Client: An aspartate sits just ahead of two consecutive tyrosines in this mostly helical site. It belongs to UPF0122 protein BM613_09180 from Sulfoacidibacillus, possibly shown as just one domain, and the binder is a nanobody.

The target sequence is: MNAPWNTLETHLLFDYYGALLTERQQKVLAMRLFDDLSLTEVAQELEITRQAVHDLFHRTVEQLKDYEQKLGLIAADRRRKKILDELIERLRKEFSVTEEILEALRDVMQG

The starting nanobody is: QVQLQESGGGLVQAGGSLRLSCAASGNILRFRAMGWYRQAPGKEREFVAAIAYGGNTLYADSVKGRFTISRDNAKNTVYLQMNSLKPEDTAVYYCASIKYGYWGQGTQVTVSS

The two are predicted to dock like this:
């Protein structure tokens, strides 16, 4: 488990929707999530207050959550993966499809 | 392996309309969420609109009520209907996959006053 601001959920949101953010928002998220910088370190880098970093990060994460509520891309991918996993197991169990073919199918469907 | 091609740009008077198209080909699984971005000279590229495969949409505040994004899944094509155009809408418009980072070459839109 990463620090409270650096969660799997926040990483997924940024991965899916980061391109919709401004460059300033992307920079703050990347420094916090990928570089694991503290509020103080980010504030120093951006030459703004620690409170401004906190507010920007929080509002940006909320904006990303709103994007998922409206577009639903993470949820849709989870549903597709679940269905694919179930289909793979049925093919393996009921039709003796080789692991080579099943892996190729998974690669095509998941990208 | 996704290829994106924009069309429909041009010169139009303020208040006018244009319709942009983005045809996608290749690995269409990477095409399920698509969007439009724009970049004016000397400015950052900015988000304009996005559409999910199922039809859910998202718009930048600066274009809400004036622009409409839509898609034809049978043709693998995304559209941007731009109405009530303003000179500040002048930019190169790019079609892109959401998440996967595939971008088209861009199409110029110029709105004269």
């Amino acid at each position: 488990m990463n620090a409270p601001w650096n969660t799997l959920e926040t990483h997924l949101l940024f991965d899916y929707y980061g391109a919709l953010l401004t460059e300033r928002q992307q920079k703050v998220l990347a420094m916090r999530l990928f570089d694991d910088l503290s509020l103080t370190e980010v504030a120093q880098e951006l030459e703004i207050t620690r409170q401004a970093v906190h507010d920007l990060f929080h509002r940006t994460v909320e904006q990303l959550k709103d994007y998922e509520q409206k577009l639903g891309l993470i949820a849709a991918d989870r549903r597709r993966k679940k269905i694919l996993d179930e289909l793979i197991e049925r093919l393996r169990k009921e039709f003796s499809v080789t692991e080579e073919i099943l892996e190729a199918l998974r690669d095509v469907m998941q990208g | 392996q996704v290829q994106l091609q924009e069309s429909g740009g041009g010169l139009v008077q303020a208040g006018g309309s244009l319709r942009l198209s983005c045809a996608a080909s290749g690995n269409i699984l990477r095409f399920r969420a698509m969007g439009w971005y724009r970049q004016a000279p000397g400015k950052e590229r900015e988000f304009v609109a996005a559409i999910a495969y199922g039809g859910n949409t998202l718009y930048a505040d600066s274009v809400k009520g004036r622009f409409t994004i839509s898609r034809d899944n049978a043709k693998n094509t995304v559209y941007l209907q731009m109405n009530s155009l303003k000179p500040e809408d002048t930019a190169v418009y790019y079609c892109a996959s959401i998440k996967y980072g595939y971008w088209g070459q861009g199409t110029q839109v110029t709105v004269s006053s």

Consultant: That is the target's Asp15, beside Tyr16 and Tyr17. I number both chains sequentially, without an antibody scheme. Every structure and binding effect here is a model prediction, and none is an experimental finding.

Client: Tell me whether Arg32Trp + Asn56Ser + Lys99Met affects how the nanobody binds.

Consultant: It seems to: predicted binding weakens sharply, leaving no reliable pose. In the parent sequence, Arg32 in CDR1 and Lys99 in CDR3 form salt bridges with the target's Asp77 and Asp15, while Asn56 in CDR2 rests on its Leu71. Removing both positive charges may hurt, but the three substitutions can't be separated.

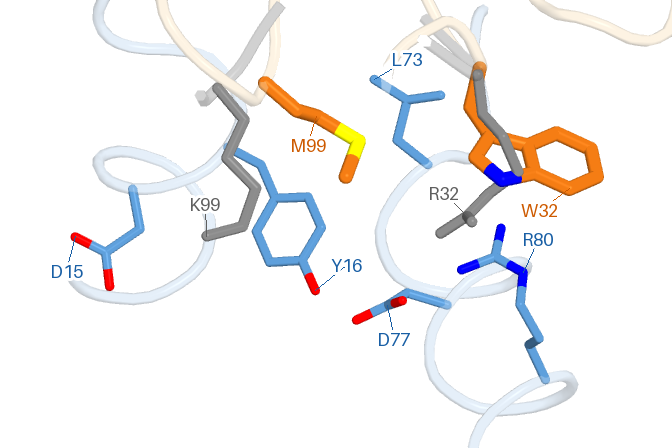
Lys99Met and Arg32Trp near the target's Asp15, Tyr16, Asp77 and Arg80, with old side chains gray, new ones orange and target residues blue. The close-ups each come from a single predicted structure, whose polar contacts are dashed; the text counts only contacts that most of the models share.

Client: Is Leu58Phe tolerated without loss of affinity?

Consultant: No, much of the predicted affinity is lost, and the placement becomes uncertain. Leu58 in CDR2 lies against the target's Tyr67 and Leu71. Phenylalanine is also hydrophobic, so its larger, rigid ring is the likely problem.

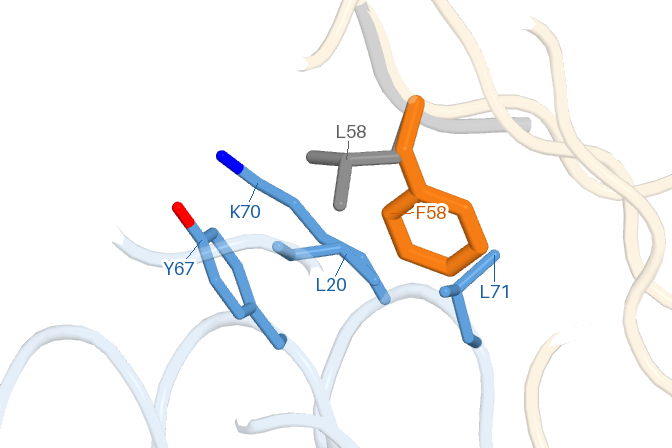
Leu58Phe laid onto the parent's pose, near the target's Tyr67, Lys70 and Leu71.

Client: Does binding get worse or better with Arg30Leu + Arg32Glu + Leu58Ala?

Consultant: Better, the model predicts, and this becomes the parent sequence. Ala58 nestles against the target's Tyr67, Lys70 and Leu71, and framework Phe47 now reaches Tyr67 too. In CDR1, position 30 gives up a hydrogen bond to the target's Gly111 backbone, while position 32 loses both the Asp77 salt bridge and an unfavorable approach to Arg80. A smaller residue 58 may allow closer seating, though the gain belongs to the trio.

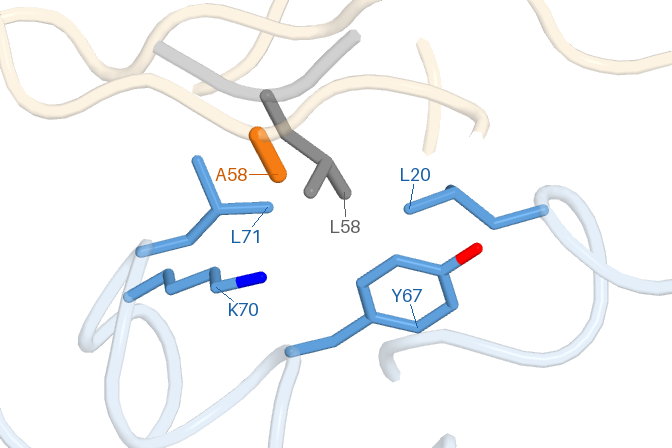
Leu58Ala among the target's Leu20, Tyr67, Lys70 and Leu71.

Client: Would Ala50Ser damage the interface?

Consultant: Yes, computed binding suffers badly, with no convincing pose. Ala50 in CDR2 presses its methyl group onto the target's Leu71. Serine adds only a hydroxyl, but burying that against a leucine without a hydrogen-bond partner is probably costly.

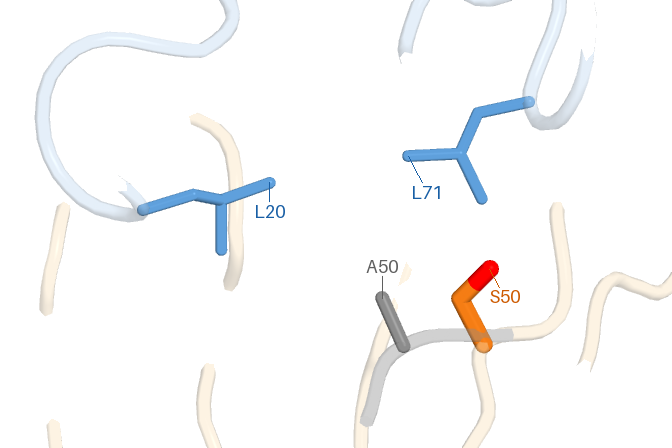
Ala50Ser beside the target's Leu20 and Leu71.

Client: Tell me whether Glu32Tyr + Ala33Gly + Lys99Gly affects binding.

Consultant: It doesn't appear to in the prediction, so the parent stays. Residue 32 remains marginal, and the glycines loosen contact with the target's Leu73 and Tyr16. Framework Tyr37 loses its hydrogen bond to the target's Ala19 backbone. New packing may compensate: the nanobody's Tyr37, Ala52 and Ile98 meet Leu20, Leu71 and Tyr17, respectively.

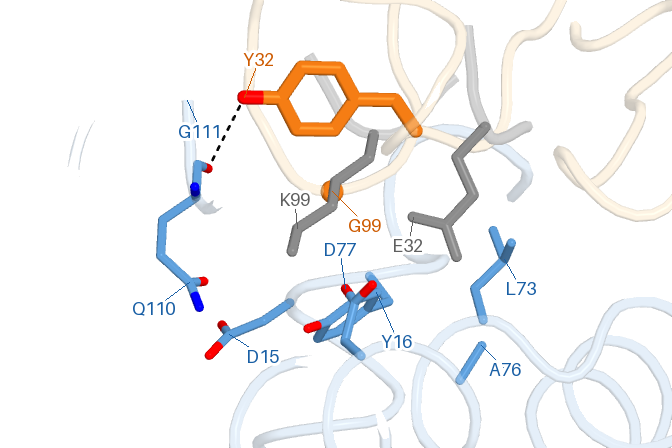
Glu32Tyr and Lys99Gly with target residues including Asp15, Tyr16, Leu73 and Gln110.

Client: Is Leu29Asp + Ala52Ile + Lys99Val tolerated?

Consultant: No, predicted affinity falls. Ile52 in CDR2 packs against the target's Leu71 and Leu73, which alanine only grazed, but Val99 merely brushes Tyr16, where lysine lay firmly. Residue 29 has no stable contact either way. Added hydrophobic contact doesn't guarantee a better variant.

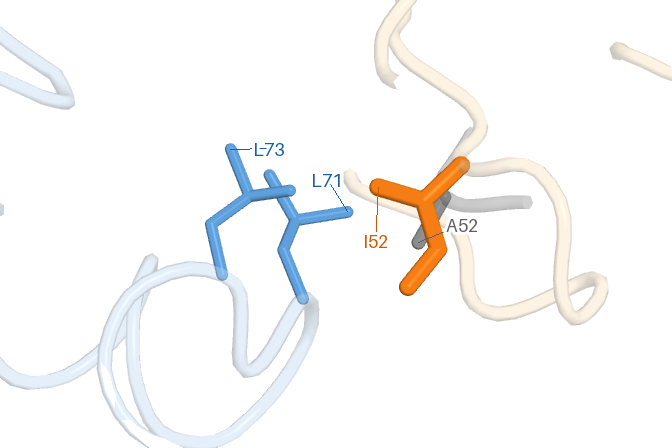
Ala52Ile next to the target's Leu71 and Leu73.

Client: Is binding worse or better with Leu29Thr + Glu32Phe + Lys99Trp?

Consultant: Much worse, most likely, and the model can't place it dependably. The parent's Leu29 and Glu32 make little or no contact, whereas Lys99 lies on the target's Tyr16. That makes the bulky tryptophan a suspect, though it isn't tried alone.

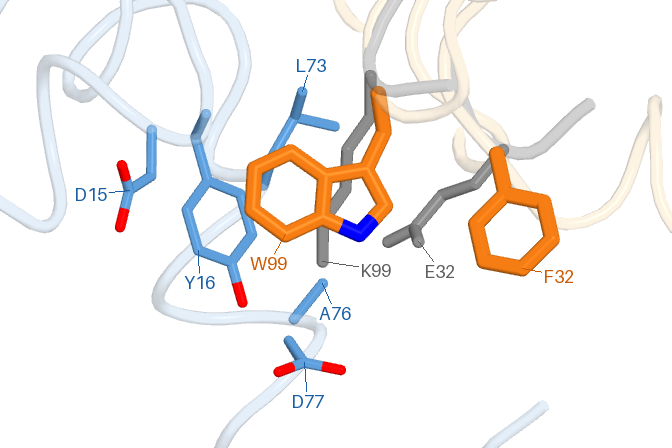
Lys99Trp and Glu32Phe near the target's Asp15, Tyr16, Leu73 and Asp77.

Client: Can you tell me whether Asn56Phe damages the interface?

Consultant: Yes, binding is predicted to suffer heavily, and no trustworthy pose emerges. Asn56 only skims the target's Lys70 and Leu71, so lost contacts explain little. A large ring may not fit there, or may disturb CDR2.

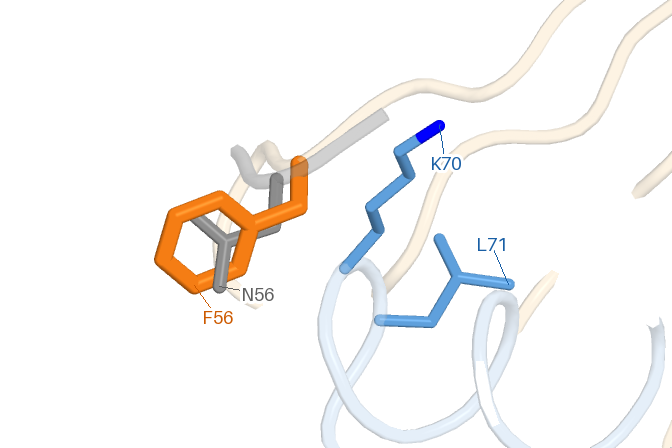
Asn56Phe by the target's Lys70 and Leu71.

Client: Does Leu30Lys + Glu32Arg + Ala52Ser affect binding?

Consultant: It doesn't appear to in the model, and the parent stands. Lys30 just reaches the target's Gly111, Arg32 comes near the like-charged Arg80, and the nanobody's Tyr37 loses its hydrogen bond. Ser52 grazes the target's Leu71 and Leu73 as alanine did, suggesting that this looser position can take a hydroxyl.

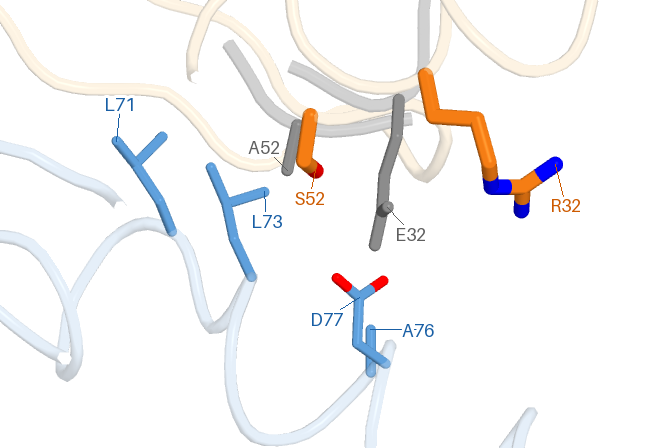
Glu32Arg and Ala52Ser near the target's Leu71, Leu73, Ala76 and Asp77.

Client: Is Leu29Ala + Ala52Leu + Thr57Val tolerated without loss of affinity?

Consultant: No, modelled affinity drops. Leu52 packs onto the target's Leu71 and Leu73, while residue 29 stays clear and residue 57 stays marginal. The nanobody's Glu32 even gains a salt bridge to Arg80, and its Asn56 a hydrogen bond to the Leu71 backbone, but Ala58 loses Tyr67. Bulk at 52 may shift CDR2, although both variants enlarging it also change Leu29.

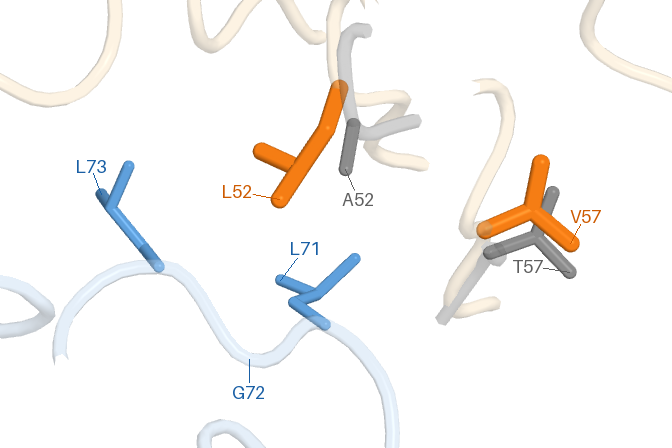
Ala52Leu and Thr57Val alongside the target's Leu71, Gly72 and Leu73.

Client: Does binding get worse or better with Ile51Met + Ala58Leu + Lys99Tyr?

Consultant: Far worse, by prediction, with no settled pose. Ile51 in CDR2 hardly meets the target, but the other substitutions enlarge residues lying against its Tyr67, Leu71 and Tyr16. Crowding is plausible, though the starting design does accommodate Leu58.

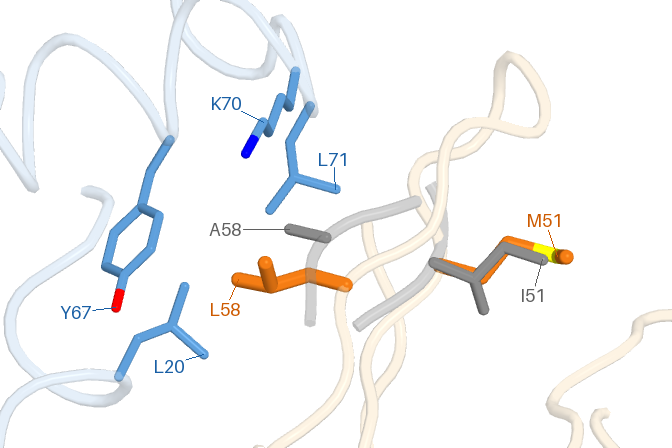
Ala58Leu and Ile51Met near the target's Leu20, Tyr67, Lys70 and Leu71.

Client: Would Gly101Pro damage the interface?

Consultant: No, it likely benefits binding, and it joins the parent sequence. Gly101 in CDR3 makes no lasting contact, whereas proline rests on the target's Ala19. Its ring adds nonpolar surface and may stiffen the loop, apparently outweighing the loss of Tyr37's hydrogen bond to that same alanine.

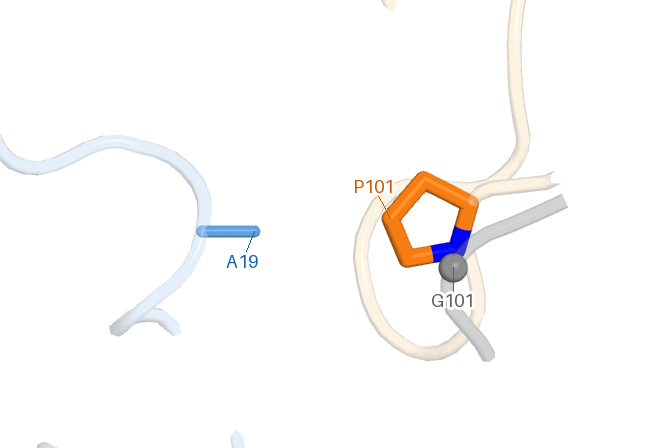
Gly101Pro beside the target's Ala19.

Client: Tell me whether Ala33Leu + Asn56Phe + Ile98Val affects binding.

Consultant: It seems to: predicted binding weakens greatly, and the pose is unresolved. The parent's Ala33 sits on the target's Leu73, and its Ile98 on Leu20. Enlarging one and trimming the other could spoil that fit, but Asn56Phe is harmful alone in the previous parent and may suffice here.

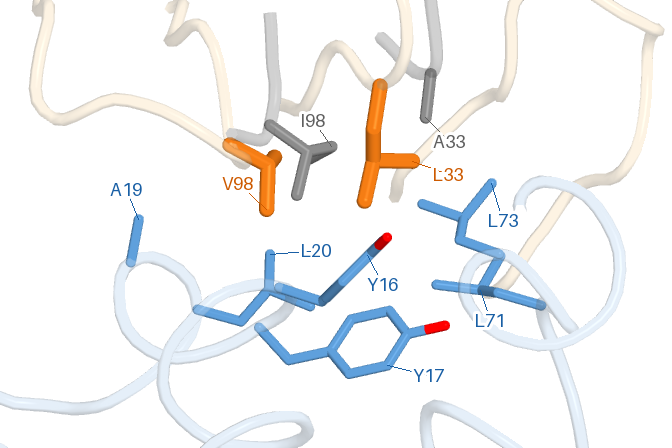
Ala33Leu and Ile98Val among target residues including Tyr16, Leu20, Leu71 and Leu73.

Client: Is Asn56Asp + Thr57Ile + Ala58Asn tolerated?

Consultant: No, predicted affinity falls steeply, without a credible pose. This CDR2 stretch faces the target's Lys70 and Leu71, with Ala58 making the close contact and also meeting Tyr67. A larger, polar asparagine probably suits that spot poorly, though its neighbors may share the blame.

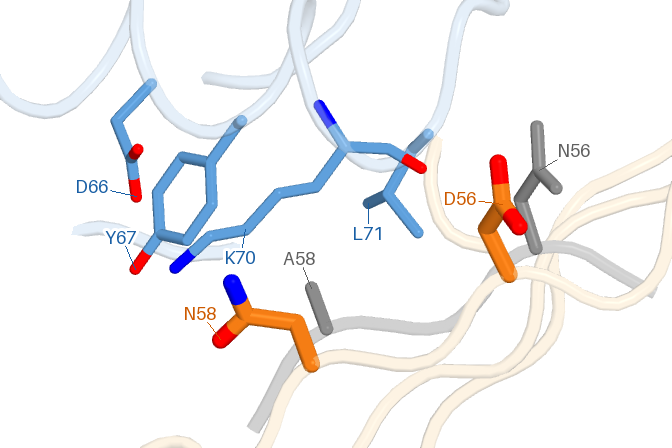
Ala58Asn and Asn56Asp near the target's Asp66, Tyr67, Lys70 and Leu71.

Client: Does binding get worse or better with Glu32Arg alone?

Consultant: Most likely neither, so the parent is kept. Glu32 has no persistent contact here. Arginine approaches the target's positive Arg80, while the nanobody's Ile98 gains packing on Leu73. Since reversing the charge changes so little, this position seems peripheral.

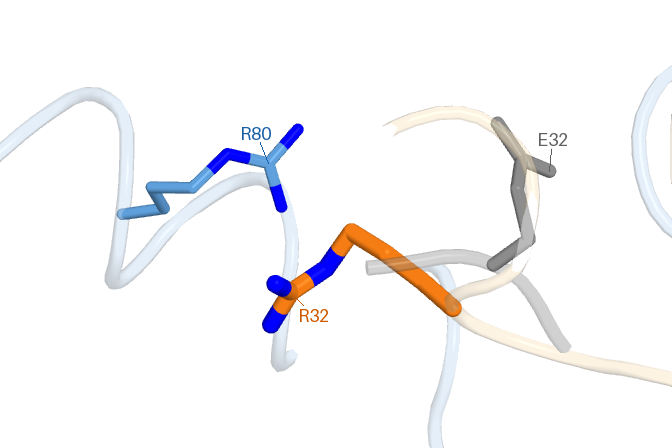
Glu32Arg near the target's Arg80.

Client: Would Ile98Asp + Lys99Leu + Pro101Asp damage the interface?

Consultant: Yes, computed binding suffers severely, and placement is unreliable. In the parent, Ile98 and Pro101 cover the target's Leu20 and Ala19, while Lys99 pairs with Asp15 and lies along Tyr16. The variant removes that positive charge and brings two carboxylates toward nonpolar surface near an acid, a likely mismatch.

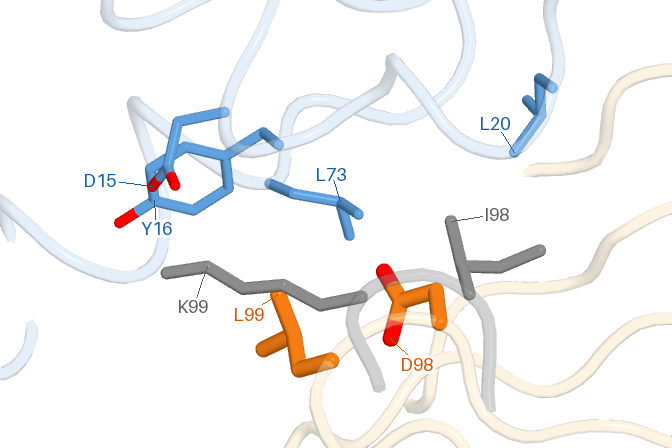
Ile98Asp and Lys99Leu laid onto the parent's pose, near the target's Asp15, Tyr16, Leu20 and Leu73.

Client: Does Ile28Thr + Glu32Arg + Tyr100Asn affect binding?

Consultant: It seems to: predicted binding improves, making this the parent sequence. Residue 28 in CDR1 and residue 100 in CDR3 have no regular contact before or after, and Arg32 only brushes the target's Gly111. The gains lie elsewhere, as the nanobody's Phe31, Glu44 and Ile98 pack on Met109, Thr22 and Leu73, respectively. Glu32Arg alone is neutral, so the other two probably contribute, perhaps through loop shape.

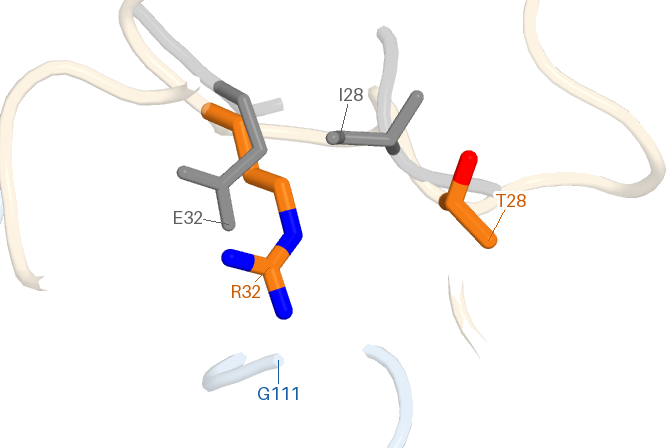
Glu32Arg and Ile28Thr with the target's Gly111.

Client: Is Lys99Tyr tolerated without loss of affinity?

Consultant: No, the predicted loss is large. Tyrosine still touches the target's Asp15 and Tyr16 but can't form the salt bridge. Packing also disappears between the nanobody's Glu44, Ile98 and Pro101 and the target's Thr22, Leu73 and Ala19. Since glycine is tolerated at 99 in an earlier combination, the ring's bulk may matter as well as the missing charge.

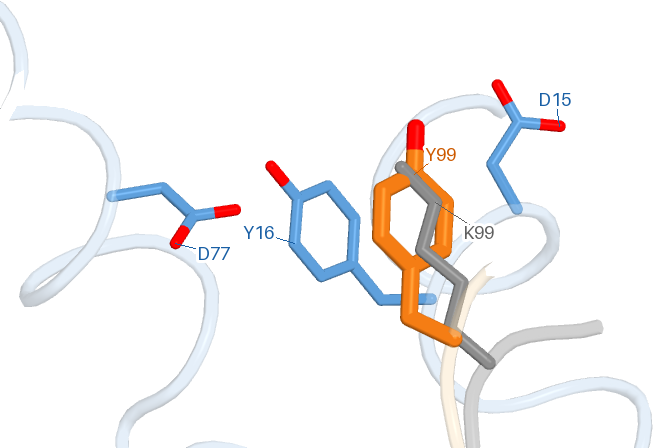
Lys99Tyr near the target's Asp15, Tyr16 and Asp77.

Client: Which design comes out best overall?

Consultant: The one carrying Ile28Thr + Arg30Leu + Leu58Ala + Tyr100Asn + Gly101Pro, with position 32 back at its original arginine. It is predicted to bind far better than the start, with a confidently modelled interface.

Its sequence is: QVQLQESGGGLVQAGGSLRLSCAASGNTLLFRAMGWYRQAPGKEREFVAAIAYGGNTAYADSVKGRFTISRDNAKNTVYLQMNSLKPEDTAVYYCASIKNPYWGQGTQVTVSS

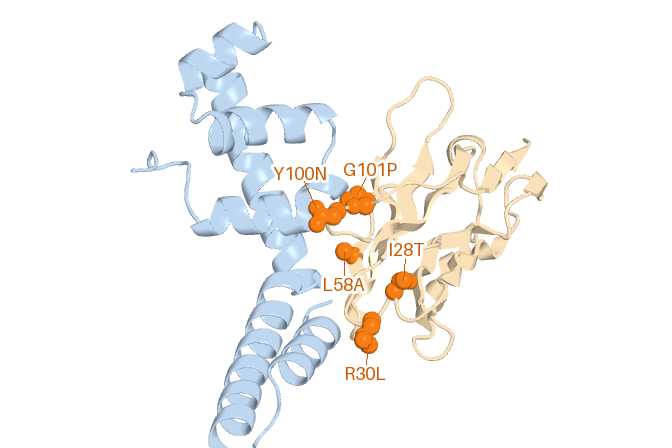
The whole final complex, with the target pale blue, the nanobody pale orange and side chains that differ from the start as orange spheres.

Client: What does this target want from a binder?

Consultant: The predictions favor a close nonpolar fit over its Leu20, Tyr67, Leu71 and Leu73. On the nanobody, that means small alanines at 33, 50 and 58, with the larger Phe47 and Ile98 covering Leu20. Around that core, they favor Pro101 on the target's Ala19, and Lys99, whose slender chain lies along Tyr16 while its charge meets Asp15. The nanobody's Phe31 and Glu44 add contacts at Met109 and at Thr22 and Glu23, while its position 32 accepts either charge.

The clearest things to avoid are a hydroxyl at 50, phenylalanine at 56 or 58, and tyrosine at 99. With less certainty, because the evidence comes from combinations, the predictions also disfavor bulk at 52, other hydrophobic replacements for Lys99, and acids at 98 and 101.